Designing a minibinder against a Providencia DUF3088 protein

The target was a DUF3088 family protein from Providencia, possibly a single domain of it. Its binding site combined acidic loops with a helical surface and a neighboring strand.

Target sequence: MKCKLYLLDMGFSDKNYQDDTFFCPDCTMLEGILAKNPRLFNFIEVSYLPFEKPREELVDMCGEENQSLPALILPEGITSSYQTGVYKNTSYISDLSQIIAFLVDTYHIPKQHP

The starting minibinder, 74 residues long: SGKTLTQLLKLFDIYKQVYYFNIYLLIQAEEKLANVDDDSEEAEDIRLLIGFLKMKIERYFNHVKELEAEIAAA

Predicted structure:
């Protein structure tokens, strides 16, 4: 089973900011990491979600209170020292630096430069 | 919807640009794949990248169609 990586769409709007559009910096960094390290697709399934909540796919996997993006979802029953939490039997990582550390340690991609 | 017409038009432009840029990247990746040994690690990496590009192309094509409908209904 692959890990599942959820990212925000490449551009989105926010109802609180009339006429503006935005990007997510954290998701954009992971987009670049994926493009530079395509071997990761052997281990990671990537999906995009809209800005608006509820993000039903995340609600189903991580619970209603854990819908932040980016989110890396580990296969059922698999754990990591980098995980943010657990919902039922599913561990998830929702912090960018911990997602990157997991990818480096598990799949041996280059480290983030300090 | 909850979006202003300005937001809809901006998103429409963004998703079209993402769609066309990923088509350009796909064409380049296919050309690179044709110039490497089929059995190489490089060929495997390019095939994986092509899969990622195709997924993005499909998603952003669908977003463009959805926004066309929203703009027409606005």
């Amino acid at each position: 089973m692959k890990c599942k990586l959820y990212l925000l769409d490449m551009g989105f709007s926010d109802k609180n900011y009339q006429d503006d559009t935005f990007f997510c910096p954290d998701c954009t960094m992971l987009e670049g990491i994926l493009a530079k390290n395509p071997r990761l697709f052997n281990f990671i399934e990537v999906s995009y979600l809209p800005f608006e909540k509820p993000r039903e796919e995340l609600v189903d996997m991580c619970g209603e209170e854990n819908q932040s993006l980016p989110a890396l979802i580990l296969p059922e029953g698999i754990t990591s020292s980098y995980q943010t939490g657990v919902y039922k039997n599913t561990s998830y990582i929702s912090d960018l630096s911990q997602i990157i550390a997991f990818l480096v340690d598990t799949y041996h991609i280059p480290k983030q430069h300090p | 919807s909850g979006k202003t017409l300005t937001q809809l038009l901006k998103l429409f432009d963004i998703y079209k640009q993402v769609y066309y840029f990923n088509i350009y990247l796909l064409i380049q990746a296919e050309e690179k794949l044709a110039n490497v040994d089929d059995d190489s690690e490089e060929a495997e990496d390019i095939r994986l990248l092509i899969g990622f590009l195709k997924m993005k192309i499909e998603r952003y094509f669908n977003h463009v169609k959805e926004l066309e409908a929203e703009i027409a209904a606005a």

The binder's first helix lay along the target loop running from D9 to T21. Its second helix crossed the target's L34, P38, F41 and Y48 and reached back to D9. Every structure and binding outcome here was a prediction from a modeled interface, with nothing measured. In each round, a script made one binder substitution in the parent sequence, the best design so far.

In the opening round, R59K was predicted to loosen the binder's hold. Lysine kept arginine's salt bridge to target D9 and its packing on Y48, but lost a hydrogen bond to the Y48 backbone. Other contacts shifted too, leaving the cause uncertain, though preserving the charge was apparently not enough.

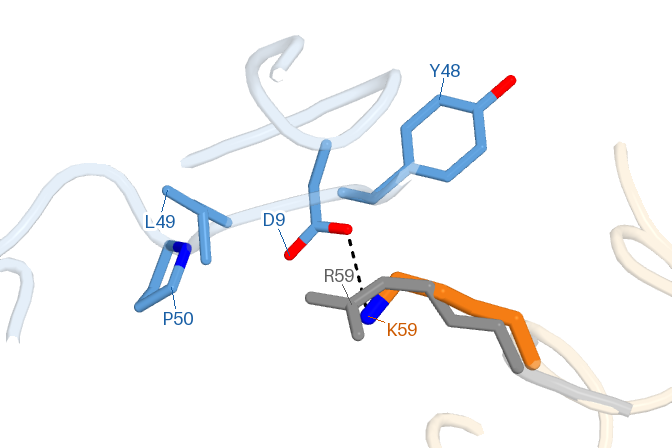
R59K near target D9 and Y48, with the old side chain gray, the new one orange and target residues blue. Here and below, any dashes link polar atoms that lie close in one sampled model; a bond that most other predictions lack is treated as absent in the text.

D45N was predicted to leave binding about unchanged. Aspartate had rested against target P38 and R39, while its neutral counterpart only grazed them. Neither that packing nor the negative charge seemed to contribute much.

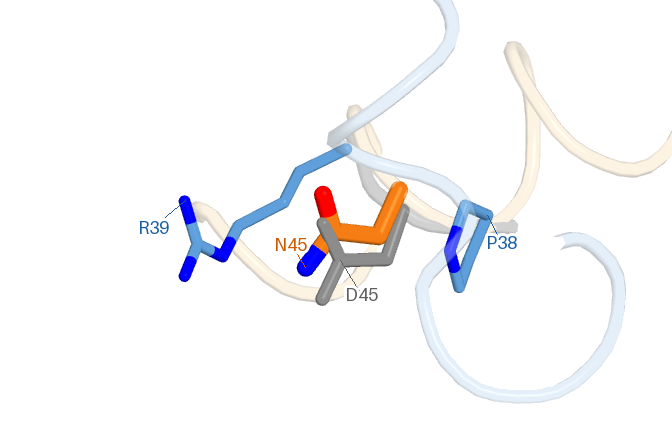
D45N beside target P38 and R39.

The Y60W substitution sharply reduced predicted affinity. Tyrosine had hydrogen-bonded to target D9 and the M10 backbone, whereas tryptophan only packed against those residues. A larger ring without the hydroxyl may have suited this loop poorly, and several contacts at the binder's N-terminal end also disappeared.

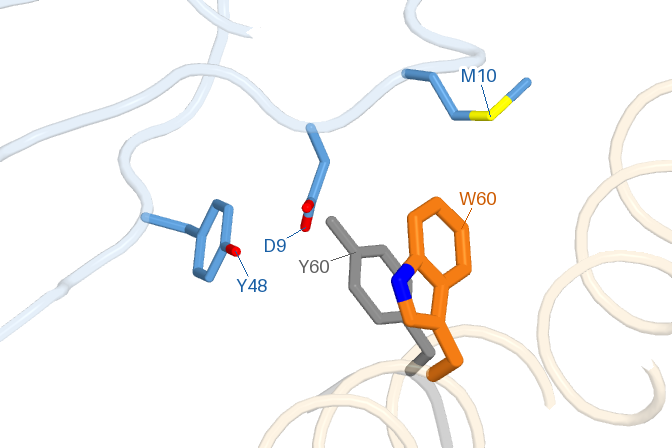
Y60W with target D9, M10 and Y48.

The V18I variant's affinity was estimated to be close to the parent's. Both side chains packed on target M10, so the extra carbon found no new partner. Binder Y60 lost its hydrogen bond to D9 without an evident penalty.

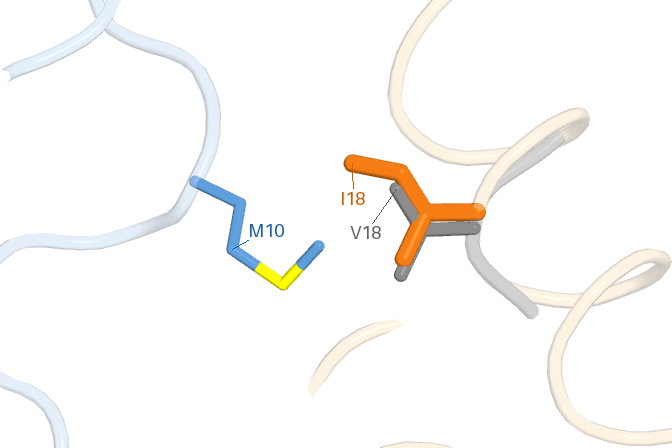
V18I next to target M10.

With R59F, the modeled interaction was strongly disfavored, and the binder could not be placed with confidence. Phenylalanine has no polar group to replace arginine's bond to target D9. That was a plausible cause, but there were no reliable contacts to check it against.

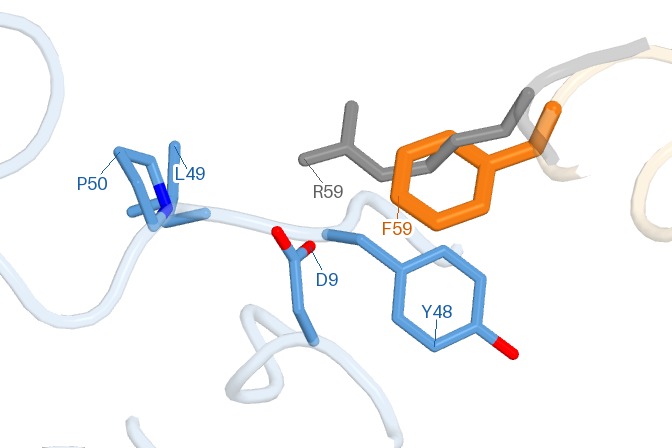
R59F with target D9, Y48, L49 and P50.

T4H appeared unfavorable to binding in the model. Threonine, in the binder's N-terminal loop, had touched target Q18 and hydrogen-bonded to D19. Histidine found no stable partner, and binder T6 and Q7 lost their packing on D19. A small polar side chain may have fitted this spot more easily.

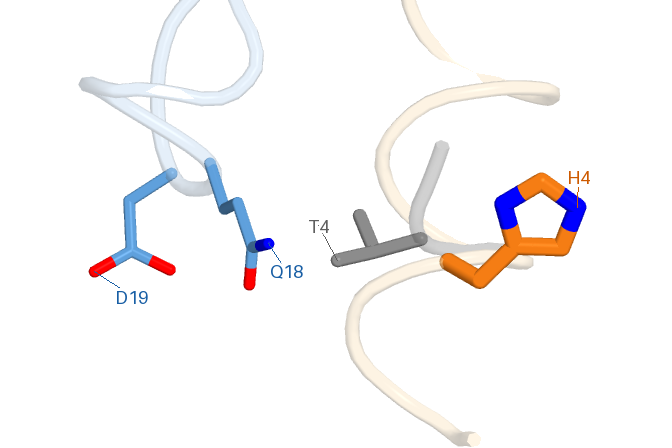
T4H near target Q18 and D19.

F52W tightened the predicted hold and became the new parent sequence. Phenylalanine on the binder's second helix had packed against target L34 and F41. Tryptophan kept both, extended to E31 and A35, and hydrogen-bonded to Y48. Its broader ring, which carries an NH donor, probably suited a hydrophobic patch with a polar rim.

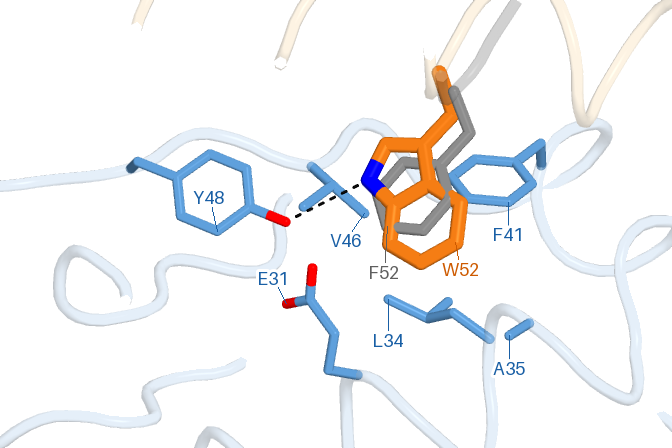
F52W among target E31, L34, A35, F41 and Y48.

L11I was predicted to make little difference, and the parent was kept. Isoleucine retained leucine's packing on target F12 and T21 and added S13. Binder T4 lost its contacts here too, at no net cost, which cautioned against treating them as essential.

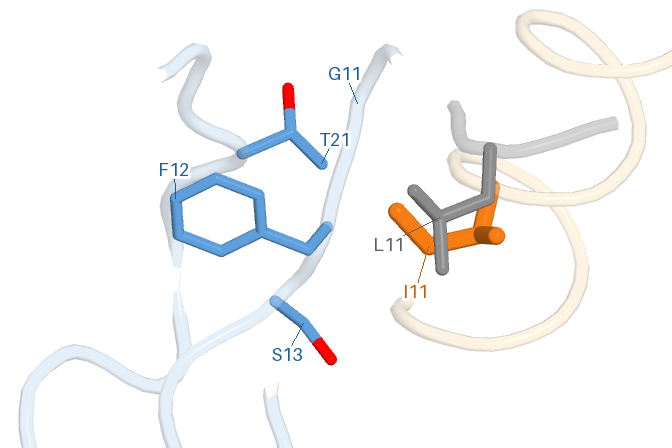
L11I with target F12, S13 and T21.

The Y60R substitution lowered computed affinity. Arginine formed a salt bridge with target D9 but gave up tyrosine's packing on M10 and its bond to that residue's backbone. Tryptophan had also lacked the backbone bond, suggesting that tyrosine's combination of ring and hydroxyl fitted best.

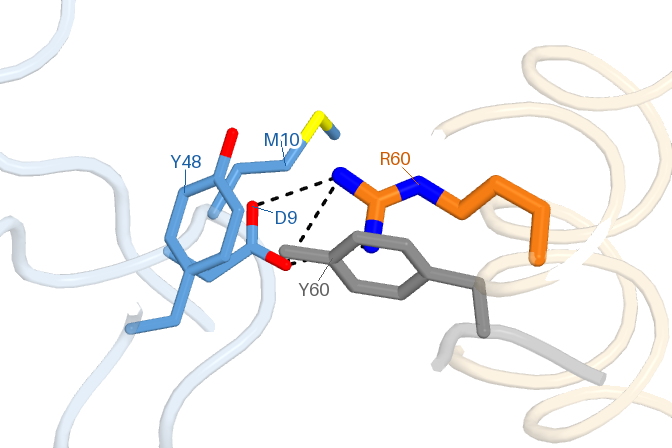
Y60R with target D9, M10 and Y48.

The estimated affinity of Y15R was similar to the parent's. Tyrosine had packed on target G11 and bonded to its backbone. Arginine bonded to the backbones of both M10 and G11 and formed a salt bridge with D9. Losses at binder T4 and T6, or the cost of burying charges, may have offset those gains, and tyrosine stayed.

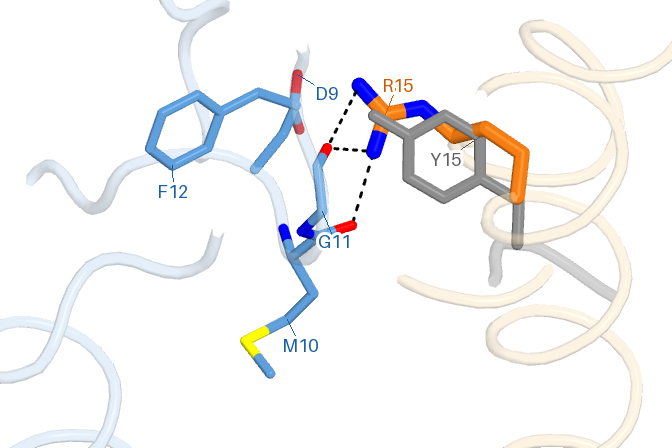
Y15R beside target D9, M10 and G11.

Under V18Y, the modeled interaction was essentially unaffected. Tyrosine packed on target M10 as valine had, while binder Y60 lost its contacts with D9 and M10. The new ring may have compensated, but the result showed that Y60's contacts alone did not account for its sensitivity to substitution.

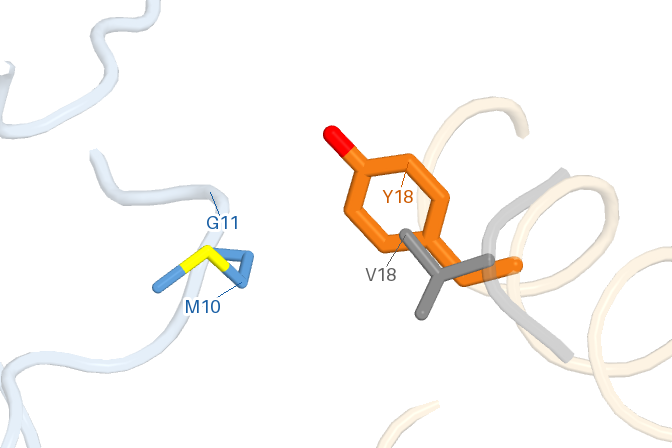
V18Y near target M10 and G11.

T6K seemed inconsequential for predicted binding. Like threonine, lysine simply packed against target D19 from the start of the binder's first helix. Placing a positive charge near the acid produced no salt bridge, and the parent remained the F52W design.

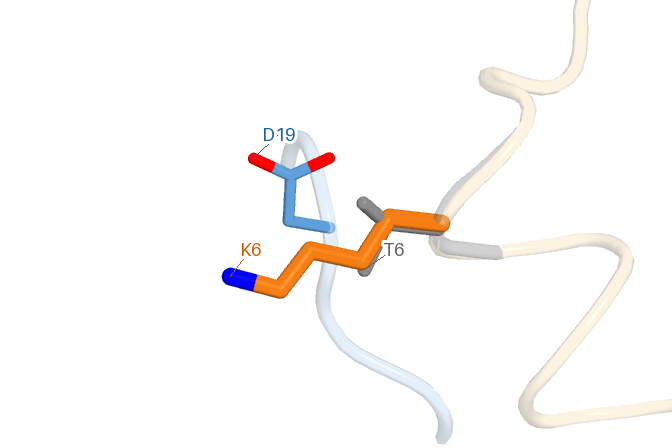
T6K next to target D19.

Q7E strengthened the binder's predicted grip and joined F52W in the parent sequence. Glutamate kept the packing on target S13 and D19, and traded glutamine's backbone hydrogen bonds at Y17 and D20 for one at D19. Binder I14 also settled against target T21, though it had done so with T6K without benefit. The contacts did not explain the gain, especially as E7 sat close to the like-charged D19.

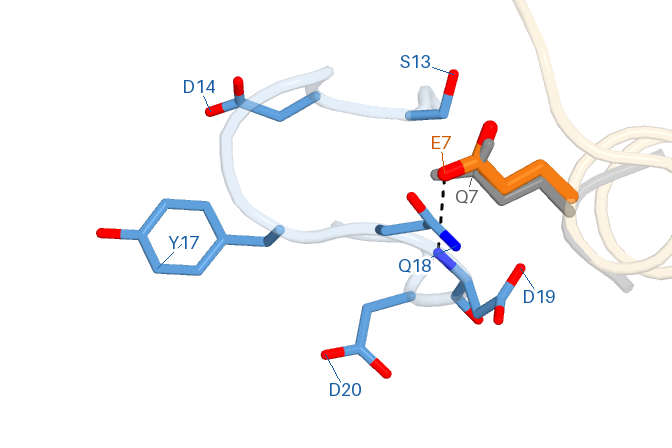
Q7E with target S13, Y17, D19 and D20.

R59D was predicted to weaken binding. Aspartate lost arginine's contacts with target Y48 and replaced the salt bridge to D9 with a close approach of negative charges. Binder Y60 also lost its hydrogen bonds. Repulsion without a compensating contact was a likely contributor.

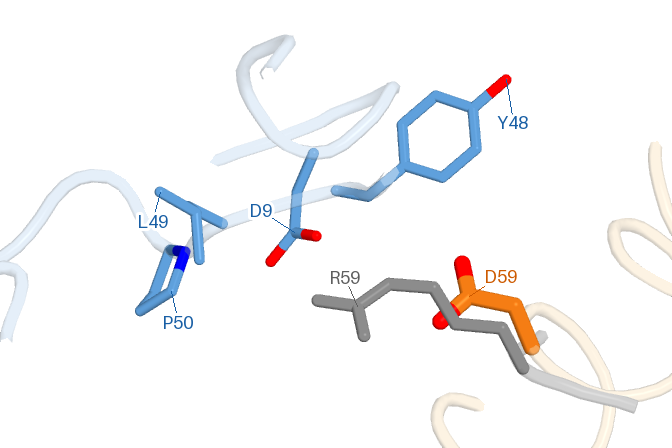
R59D with target D9, Y48, L49 and P50.

The R59H substitution enhanced predicted affinity and was carried forward. Histidine hydrogen-bonded to target D9 and packed on Y48, while binder Y15 gained packing on D9 and Y60 lost its bond to it. Since histidine had neither arginine's salt bridge nor its bond to the Y48 backbone, neither was required. A compact polar ring may have fitted better than flexible lysine or arginine, while offering a donor that phenylalanine and aspartate lacked.

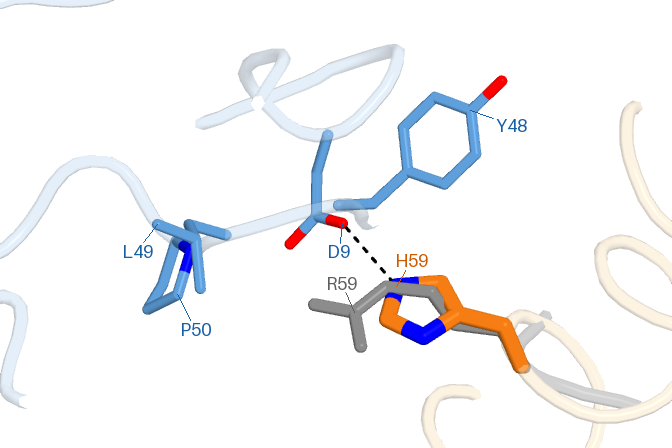
R59H with target D9, Y48, L49 and P50.

The L48M variant's affinity was estimated to be lower than the parent's, so leucine stayed. Leucine had packed against target P38, F41 and N42, and methionine kept only F41 and N42. The branched side chain probably filled this surface better than a slender, flexible one.

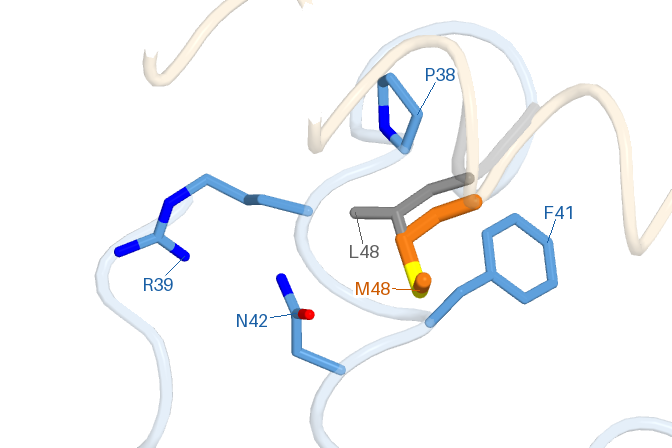
L48M with target P38, F41 and N42.

The best design carried F52W, Q7E and R59H. It was predicted to bind far better than the starting sequence, with a confidently modeled interface.

Final sequence: SGKTLTELLKLFDIYKQVYYFNIYLLIQAEEKLANVDDDSEEAEDIRLLIGWLKMKIEHYFNHVKELEAEIAAA

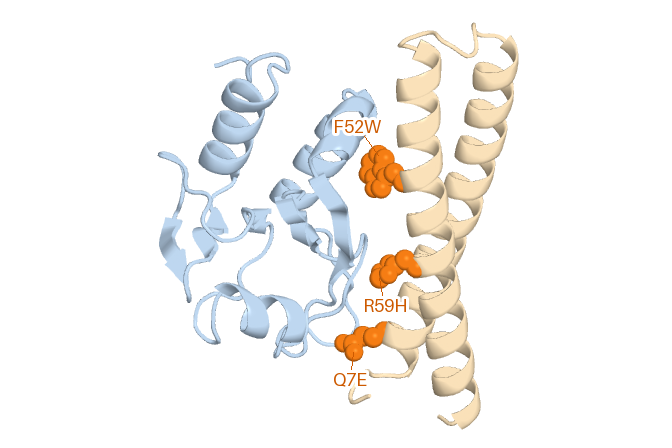
The final complex, with the target pale blue, the binder pale orange and the side chains that differ from the start shown as orange spheres.

For this target, the predictions favored a second helix with closely fitted side chains. Binder position 52 did best with tryptophan, spanning the target's L34 and F41 patch and bonding to Y48, and position 48 with leucine against P38, F41 and N42. Around target D9 and M10, they favored rings able to hydrogen-bond, namely histidine at binder position 59 and tyrosine at 60. Along the acidic loop, they preferred threonine at binder position 4 and, for unclear reasons, glutamate at 7. Binder positions 6, 11, 15, 18 and 45 tolerated the alternatives tried.

The predictions argued most strongly against phenylalanine at binder position 59 and tryptophan at 60. They also disfavored lysine or aspartate at 59, arginine at 60, methionine at 48 and histidine at 4. Adding positive charge near the target's acids brought no predicted gain, so shape and well-placed hydrogen bonds looked like better guides than charge matching alone.